Sequence variants of an antibody Fv against a Bacillales NUDIX domain-containing protein

The target is a NUDIX domain-containing protein from Bacillales: MFIVNTEAAIFRDGKYLIIKRGEKEAHAGGELSLVGGKVEIEGDSTDVLENTIIREVKEEVGLSIIGKPRYIQSTNFVTDNGFHVVNVIFLCEEVEGDAYAASADEVNGVYWLTPEEVYMHAKAPDYLKDSVERAEALRTER

The starting Fv, with heavy (H:) and light (L:) chains each numbered sequentially, is: VH: QITLKESGPTLVKPTQTLTLTCTFSGFSLTTSGLYVSWIRQPPGKALEWLALIWYNDSKANNPSLKSRLTVTKDTSKNQVVLTMTNMDPVDTATYYCARGSYDIPFDYWGQGTLVTVSS VL: DIQMTQSPSSLSTSVGDRVTITCRASQGIEDDLAWYQQKPGKAPKLLIYEASTLQSGVASRFSGSGSGTDFTFTISSLQPEDVATYFCQQDFFYPLTFGQGTKLEIK

In silico complex, binder last:
């Protein structure tokens, strides 16, 4: 059985929205990440990944996604507890509102960082840097 | 009880390669969010960060020394190894290994080992 | 690279005095700042992380404050065993960098 997670690489004014995970998170407290969350059991539906991103972004950082998210990649990994996760990442370029730590339990900080700043950040894991690199490749293609 | 200890040669000739091993106990470098780092301190001078390796094998090196540094780990032996090429007398320093995490940097240190680079 | 500049470089004061050491980052590092104590011939010891959080087992006379670029380390009442060099360090951007240190002595 797979856990399906989805993340949003939100781009505005030359920068990506990056969050600092809360110290109370079960894993990786203090780590930088994209905004996102797990797909939940909601019965039969469509656009499940997109709807999850829209909900999680609003809940965690208060932004409203108004444009169509674009698929960047999917990855898979196994958690320390042995759970198999599929993570699906979207580029989101059309958002409204001001970002803030809307979910204090999950978000300790909200940052707008250039791609270069993400690449050099000491709390950015390699997979976050890779996600931003791929988002940049998608965003800048013709 | 968490401990770290540096081992390796204390005297190295210029141009030689230095290999230092950090052996630790009381934690595993498989625990999520942990890293082991190498830091050096020339006599009477400030600390200089060299490199680190995370639990998930992610690595970072000081860019001023990047081409000279390699860091690896063996989690079954609780060891992290630093290799530094082309040693020079300016590299004479006490070399430390230290543990840290995403939220708490360098919370435990080894005692350090003085490495002298001389002809 | 983020430069960490400490002030003063050395300080001599009396037992019981309040000690203040400052650290300035060359750019914003939020609260990603730690303070260490190093006694002669010994490895550094972590005192404070995230600018103001006291490490477990560290005496309550030590404290830290600040965010962004300007940080302060305080010893509320200096004790004889506090003779040491004190360093700030940022873990915001690679490379990780340390201040040059403040040598604290007792008159």
């Amino acid at each position: 059985m797979f856990i399906v997670n989805t993340e949003a690489a939100i781009f505005r004014d030359g920068k990506y929205l990056i969050i600092k995970r809360g110290e109370k998170e079960a894993h990786a407290g203090g780590e930088l990440s994209l905004v996102g969350g797990k797909v939940e059991i909601e019965g039969d539906s469509t656009d499940v990944l997109e709807n999850t991103i829209i909900r999680e972004v609003k809940e965690e950082v208060g932004l409203s996604i108004i444009g169509k998210p674009r698929y960047i990649q999917s990855t898979n990994f196994v958690t320390d507890n042995g759970f198999h996760v599929v993570n699906v990442i979207f580029l989101c370029e059309e958002v409204e509102g001001d970002a803030y730590a809307a979910s204090a339990d999950e978000v300790n900080g909200v940052y707008w960082l250039t791609p270069e700043e993400v690449y050099m950040h000491a709390k950015a894991p390699d997979y976050l840097k890779d996600s931003v690199e791929r988002a940049e490749a998608l965003r800048t293609e013709r | 009880q968490i401990t770290l200890k540096e081992s390796g040669p204390t005297l190295v000739k210029p141009t030689q390669t230095l290999t230092l091993t950090c052996t630790f106990s009381g934690f595993s470098l498989t625990t999520s969010g942990l890293y082991v780092s190498w830091i050096r301190q020339p006599p009477g001078k400030a600390l200089e960060w060299l490199a680190l390796i995370w639990y998930n094998d992610s690595k970072a090196n000081n860019p001023s020394l990047k081409s000279r540094l390699t860091v690896t780990k063996d989690t079954s032996k609780n060891q992290v190894v630093l290799t530094m090429t082309n040693m020079d007398p300016v590299d004479t320093a006490t070399y430390y290994c230290a543990r840290g995490s995403y939220d708490i940097p360098f919370d435990y240190w080894g005692q350090g080992t003085l490495v002298t680079v001389s002809s | 690279d983020i430069q960490m500049t400490q002030s003063p470089s050395s300080l001599s004061t009396s037992v019981g005095d309040r000690v203040t050491i400052t650290c300035r980052a060359s750019q914003g590092i939020e609260d990603d700042l730690a303070w260490y104590q190093q006694k002669p011939g010994k490895a550094p010891k972590l005192l404070i992380y995230e600018a103001s959080t006291l490490q477990s087992g560290v005496a309550s006379r030590f404290s830290g404050s600040g965010s962004g670029t300007d940080f302060t380390f305080t010893i509320s009442s200096l004790q004889p065993e506090d003779v040491a060099t004190y360093f700030c360090q940022q873990d915001f951007f690679y490379p990780l960098t340390f201040g040059q240190g403040t040598k604290l002595e007792i008159k």

All structures and all effects of sequence changes described here are computational predictions, not measurements.

In round 1 the starting design is the reference, the best design so far, and the L:F93I variant is predicted to bind the target about as well. In CDR-L3, L:F93 lies against target residues E117, M120 and H121 (target residues carry no prefix). Isoleucine reaches only M120, and H:Y102 loses its hydrogen bonds to E31 and K123. The remaining hydrophobic contact and a new salt bridge from L:E50 to K20 may offset these losses. The reference is unchanged.

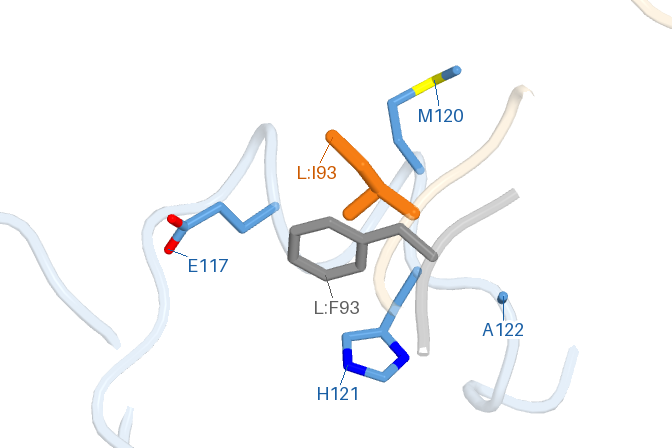
L:F93I with E117, M120 and H121, showing the old side chain in gray, the new one in orange and target residues in blue. In every panel, a dashed line is a polar contact in that particular model; the discussion ignores those that don't recur across predictions.

Round 2 tests H:S58W in CDR-H2, and the predicted consequence is preserved binding. Serine hydrogen-bonds to D126, whereas tryptophan rests against D126 and K129 without such a bond. The added surface plausibly balances the hydrogen bonds lost here and at H:Y102 and L:Y94. The mutation is not kept.

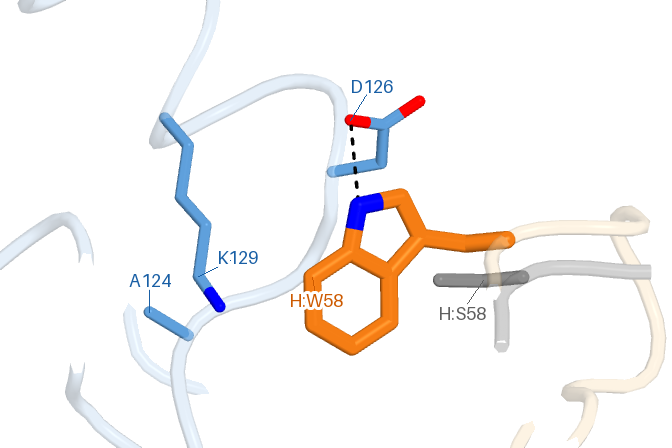
H:S58W with target residues D126 and K129.

The computed outcome of H:S32E, in round 3, is no real change in binding. This CDR-H1 serine only grazes A28 and D80. Glutamate brings a negative charge near the acidic E31 and D80, but the repulsion seems to cost little, perhaps because the position is peripheral. The reference keeps serine.

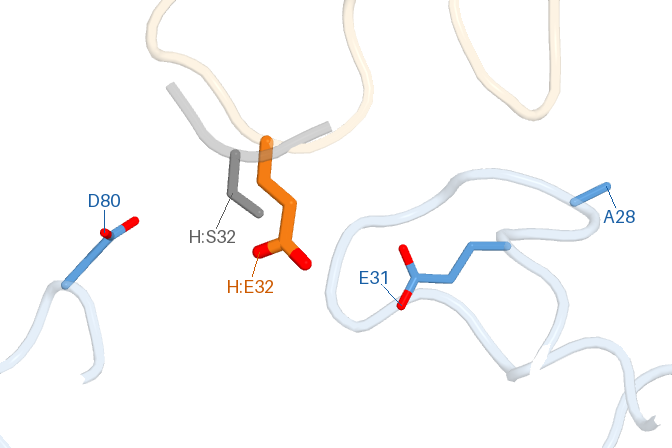
H:S32E with target residues A28, E31 and D80.

In round 4, the L:F93T variant is predicted to bind the target worse. Threonine replaces the ring's contacts with E117, M120 and H121 by a hydrogen bond to the M120 backbone, and the neighboring L:Y94 loses its contact with H121 and its hydrogen bond to A122. The L:E50 salt bridge to K20 appears, as it does with isoleucine, so the smaller hydrophobic surface of threonine is the likelier cause. Phenylalanine stays.

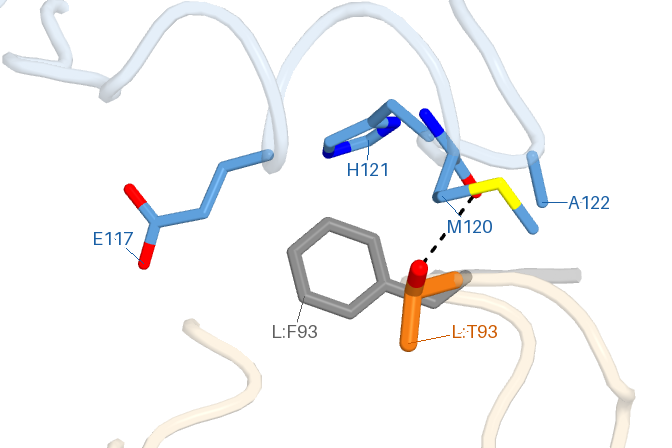
L:F93T with target residues E117, M120 and H121.

Round 5 introduces L:L96N in CDR-L3, with weakened binding as the modelled consequence. Both leucine and asparagine make only marginal contact with A122, so direct contacts do not explain the result. H:Y102 loses its hydrogen bond to E31, but that also happens in tolerated variants. The mutation is discarded.

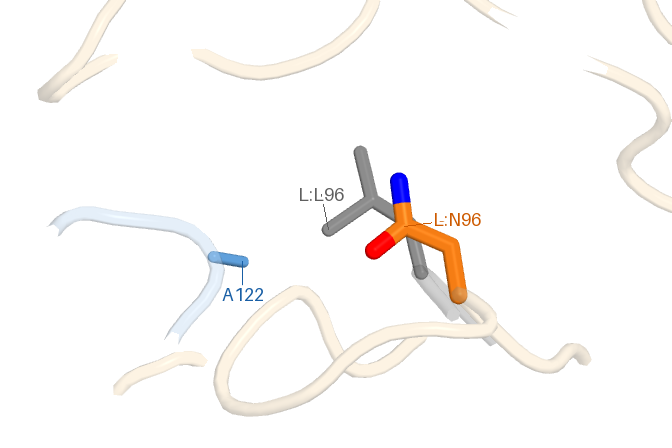
L:L96N with target residue A122.

The predicted outcome of L:D32G, in round 6, is essentially unchanged binding. The CDR-L1 aspartate forms a salt bridge with K123, while glycine makes no lasting contact with the target. K123 still pairs with L:D91, and L:E50 gains a salt bridge to K20, which together may cushion the loss. The reference retains aspartate.

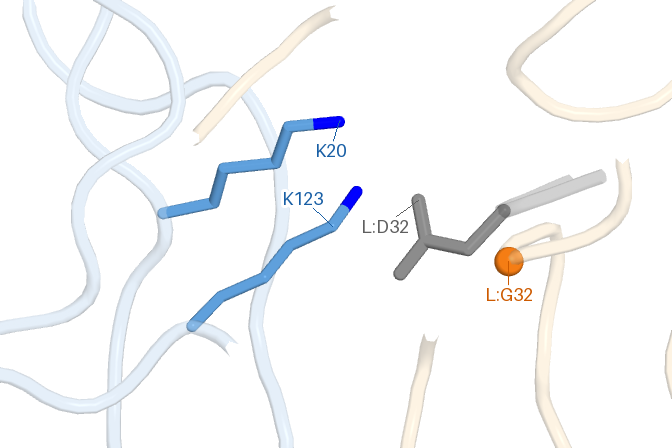
L:D32G with target residues K20 and K123.

In round 7, the L:F92Y variant is predicted to bind the target better. Either aromatic residue at this CDR-L3 position sits against H121 and hydrogen-bonds through its backbone to H121 and the A122 backbone. The added hydroxyl has no evident partner on the target, so the contacts leave the gain unexplained. This variant becomes the reference.

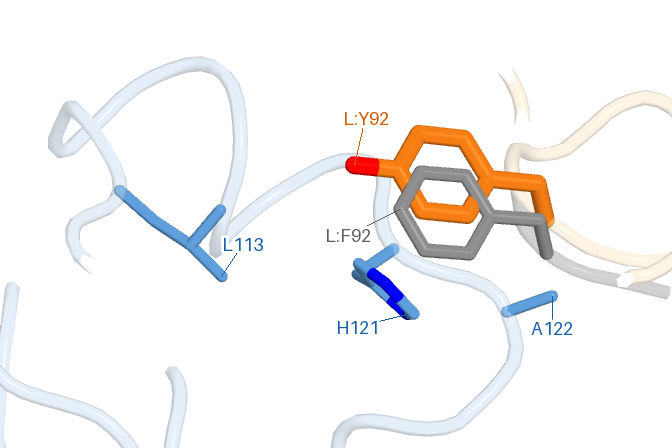
L:F92Y with target residues L113, H121 and A122.

Round 8 tests H:S58Y, and the computed consequence is strengthened binding. In place of the serine's hydrogen bond to D126, tyrosine lies against that residue and hydrogen-bonds to K129. Meanwhile H:N56 gains a hydrogen bond to D126, and H:Y102 comes into contact with P125. Since tryptophan brings no predicted gain, the advantage probably lies in a ring that carries a hydroxyl out to the lysine, more than in bulk. H:S58Y joins the reference.

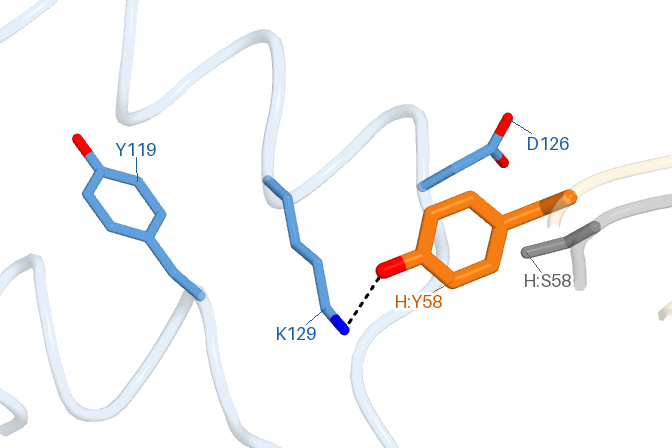
H:S58Y with target residues D126 and K129.

The predicted outcome of H:D103R, in round 9, is a gain in binding. The CDR-H3 aspartate sits close to the like-charged E23, whereas arginine lies along E23 and forms a salt bridge with it. K20 also changes salt-bridge partner, from L:E50 to L:D32. Turning repulsion into attraction is the simplest explanation, and the mutation is carried forward.

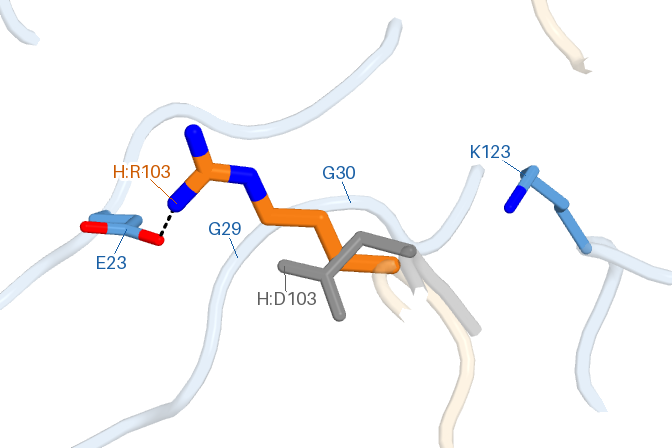
H:D103R with target residues E23, G29 and G30.

In round 10, the H:Y102F variant is expected to bind the target about as well as the reference. Phenylalanine at this CDR-H3 position keeps the contacts with E31, K123 and P125, along with the hydrogen bond from its backbone to K123. The hydroxyl therefore appears dispensable, but removing it offers no advantage and tyrosine stays.

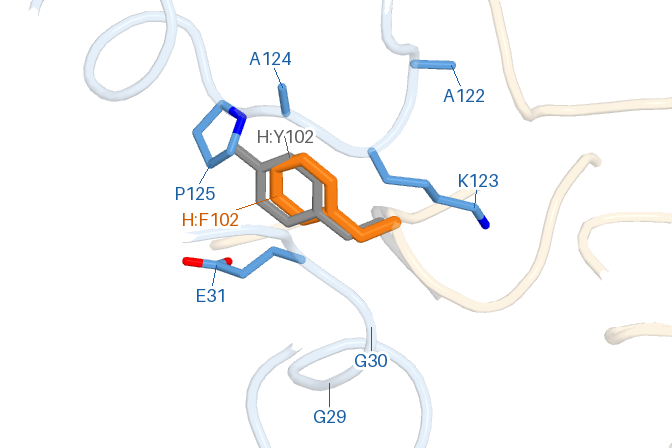
H:Y102F with target residues E31, K123 and P125.

Round 11 introduces L:F93N, and the predicted consequence is weakened binding. Asparagine touches M120 but no longer reaches E117 or H121, and a new hydrogen bond from H:S32 to D80 does not make up the difference. Isoleucine has the same reduced footprint yet is tolerated, which suggests that hydrophobic character beside the methionine matters most. The reference is unchanged.

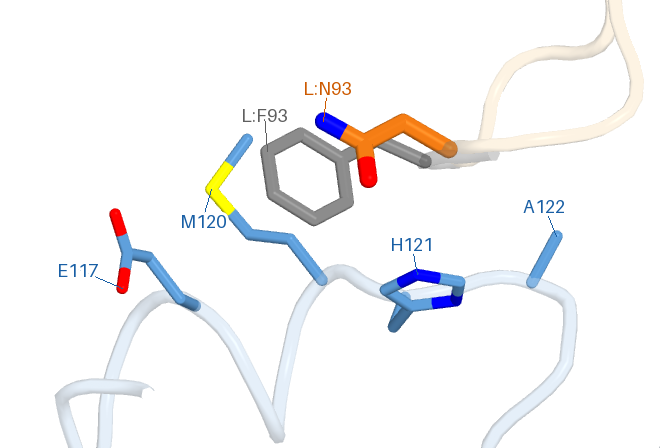
L:F93N with target residues E117, M120 and H121.

The modelled outcome of H:N56D, in round 12, is no real change in binding. The CDR-H2 asparagine hydrogen-bonds to D126, while aspartate loses that bond and sets a like charge beside it. The contacts do not explain this tolerance, though it suggests the hydrogen bond contributes little. Asparagine is retained.

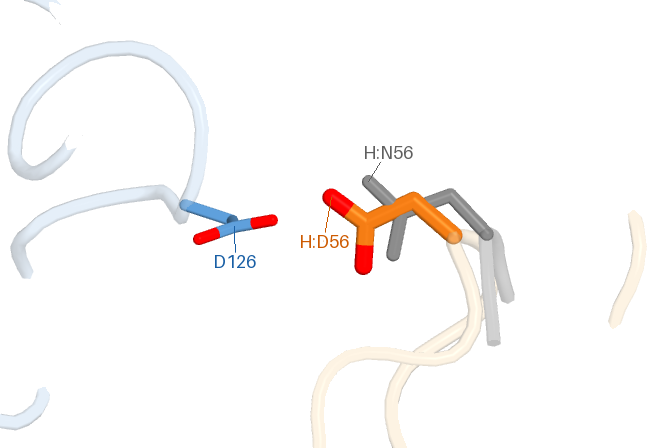
H:N56D with target residue D126.

In round 13, the H:N56K variant is predicted to bind the target worse. Despite its complementary charge, lysine gives up the hydrogen bond to D126, forms no salt bridge and scarcely reaches the residue. Because aspartate also loses the bond but is tolerated, the position may depend more on a short side chain than on charge. The mutation is not kept.

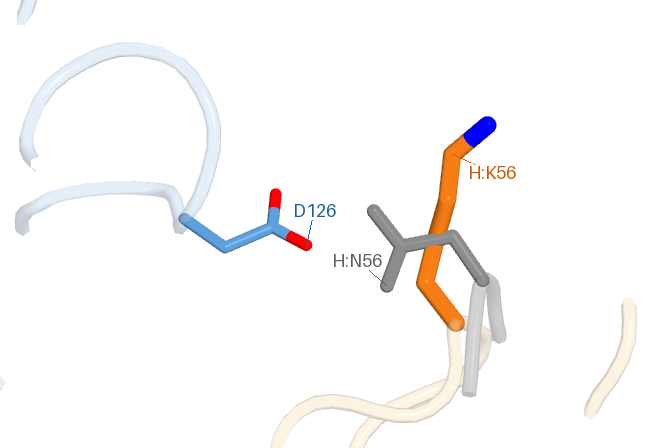
H:N56K with target residue D126.

Round 14 tests H:R103Y, with greatly weakened binding as the computed consequence. Tyrosine still lies against E23 but cannot form the arginine's salt bridge, and the return of the L:E50 pairing with K20 does not compensate. Together with round 9, this points to positive charge as the feature that counts opposite E23. Arginine stays.

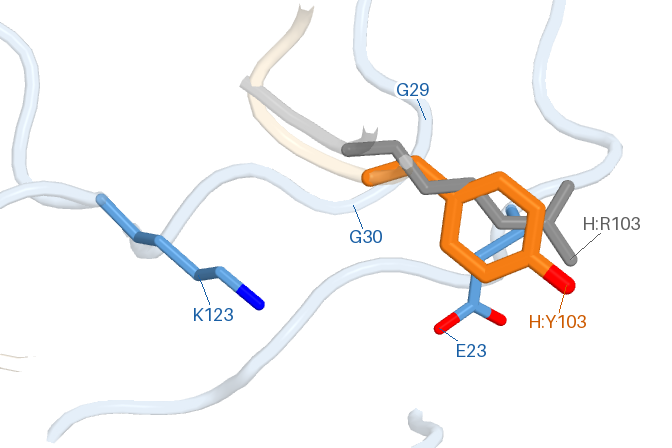
H:R103Y with target residues E23, G29 and G30.

The predicted outcome of H:S32N, in round 15, is no appreciable change in binding. A glancing contact with D80 gives way to an equally slight one with the target's H27. As with glutamate, the position seems too loosely engaged to matter, and the reference keeps serine.

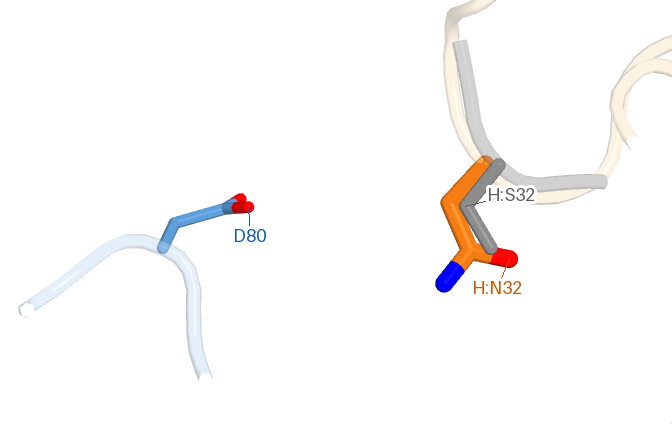
H:S32N with target residue D80.

In round 16, the H:Y58L variant is predicted to bind the target far worse. Leucine maintains contact with D126 but is shorter than tyrosine and has no polar group to hydrogen-bond with K129. This supports the inference that the position benefits from ring and hydroxyl together. Tyrosine is retained.

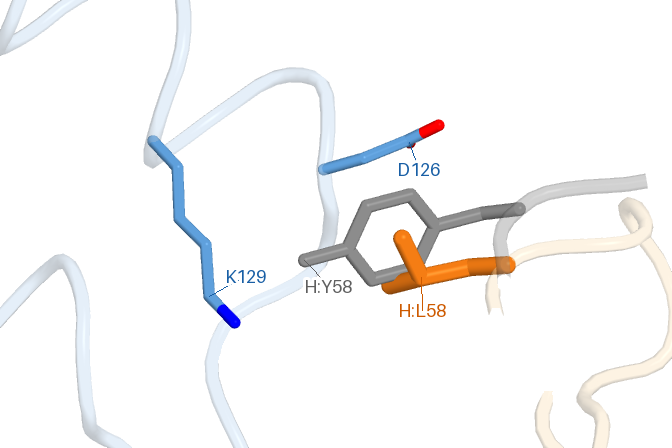
H:Y58L with target residues D126 and K129.

The best design overall combines L:F92Y, H:S58Y and H:D103R. It is predicted to bind far better than the starting design, and its interface is modelled with confidence. Its sequence is: VH: QITLKESGPTLVKPTQTLTLTCTFSGFSLTTSGLYVSWIRQPPGKALEWLALIWYNDYKANNPSLKSRLTVTKDTSKNQVVLTMTNMDPVDTATYYCARGSYRIPFDYWGQGTLVTVSS VL: DIQMTQSPSSLSTSVGDRVTITCRASQGIEDDLAWYQQKPGKAPKLLIYEASTLQSGVASRFSGSGSGTDFTFTISSLQPEDVATYFCQQDYFYPLTFGQGTKLEIK

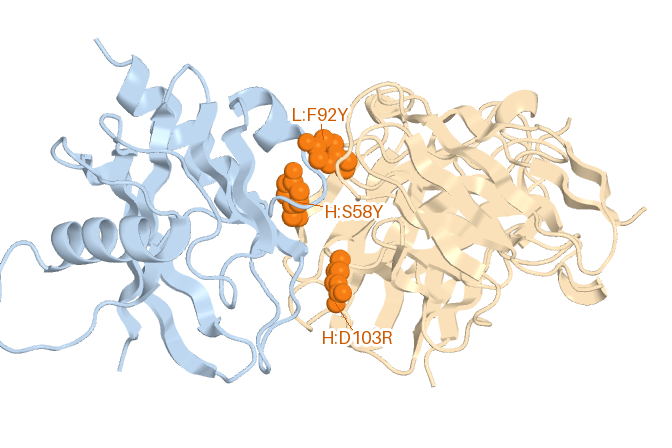
The whole final complex, with the target in pale blue, the binder in pale orange and the side chains that differ from the start as orange spheres.

The predictions favor a binder that grips the target segment from M120 to P125 with aromatic side chains and backbone hydrogen bonds, supplied by L:Y92, L:F93, L:Y94 and H:Y102. Tyrosine is preferred to phenylalanine at L:92, either ring serves at H:102, and L:93 should be hydrophobic, as phenylalanine or isoleucine. Around this core, predicted binding is best with an arginine at H:103 to pair with E23 and a tyrosine at H:58 to cover D126 and hydrogen-bond to K129. The acidic L:D31, L:D32 and L:D91 complement the target lysines K20 and K123, although L:D32 appears dispensable in the starting design.

The predictions most strongly disfavor giving up the E23 salt bridge or the K129 hydrogen bond, as with tyrosine at H:103 or leucine at H:58. They also argue against aspartate at H:103, small polar residues at L:93, asparagine in place of L:L96, and lysine at H:56, where the shorter asparagine or aspartate is preferred.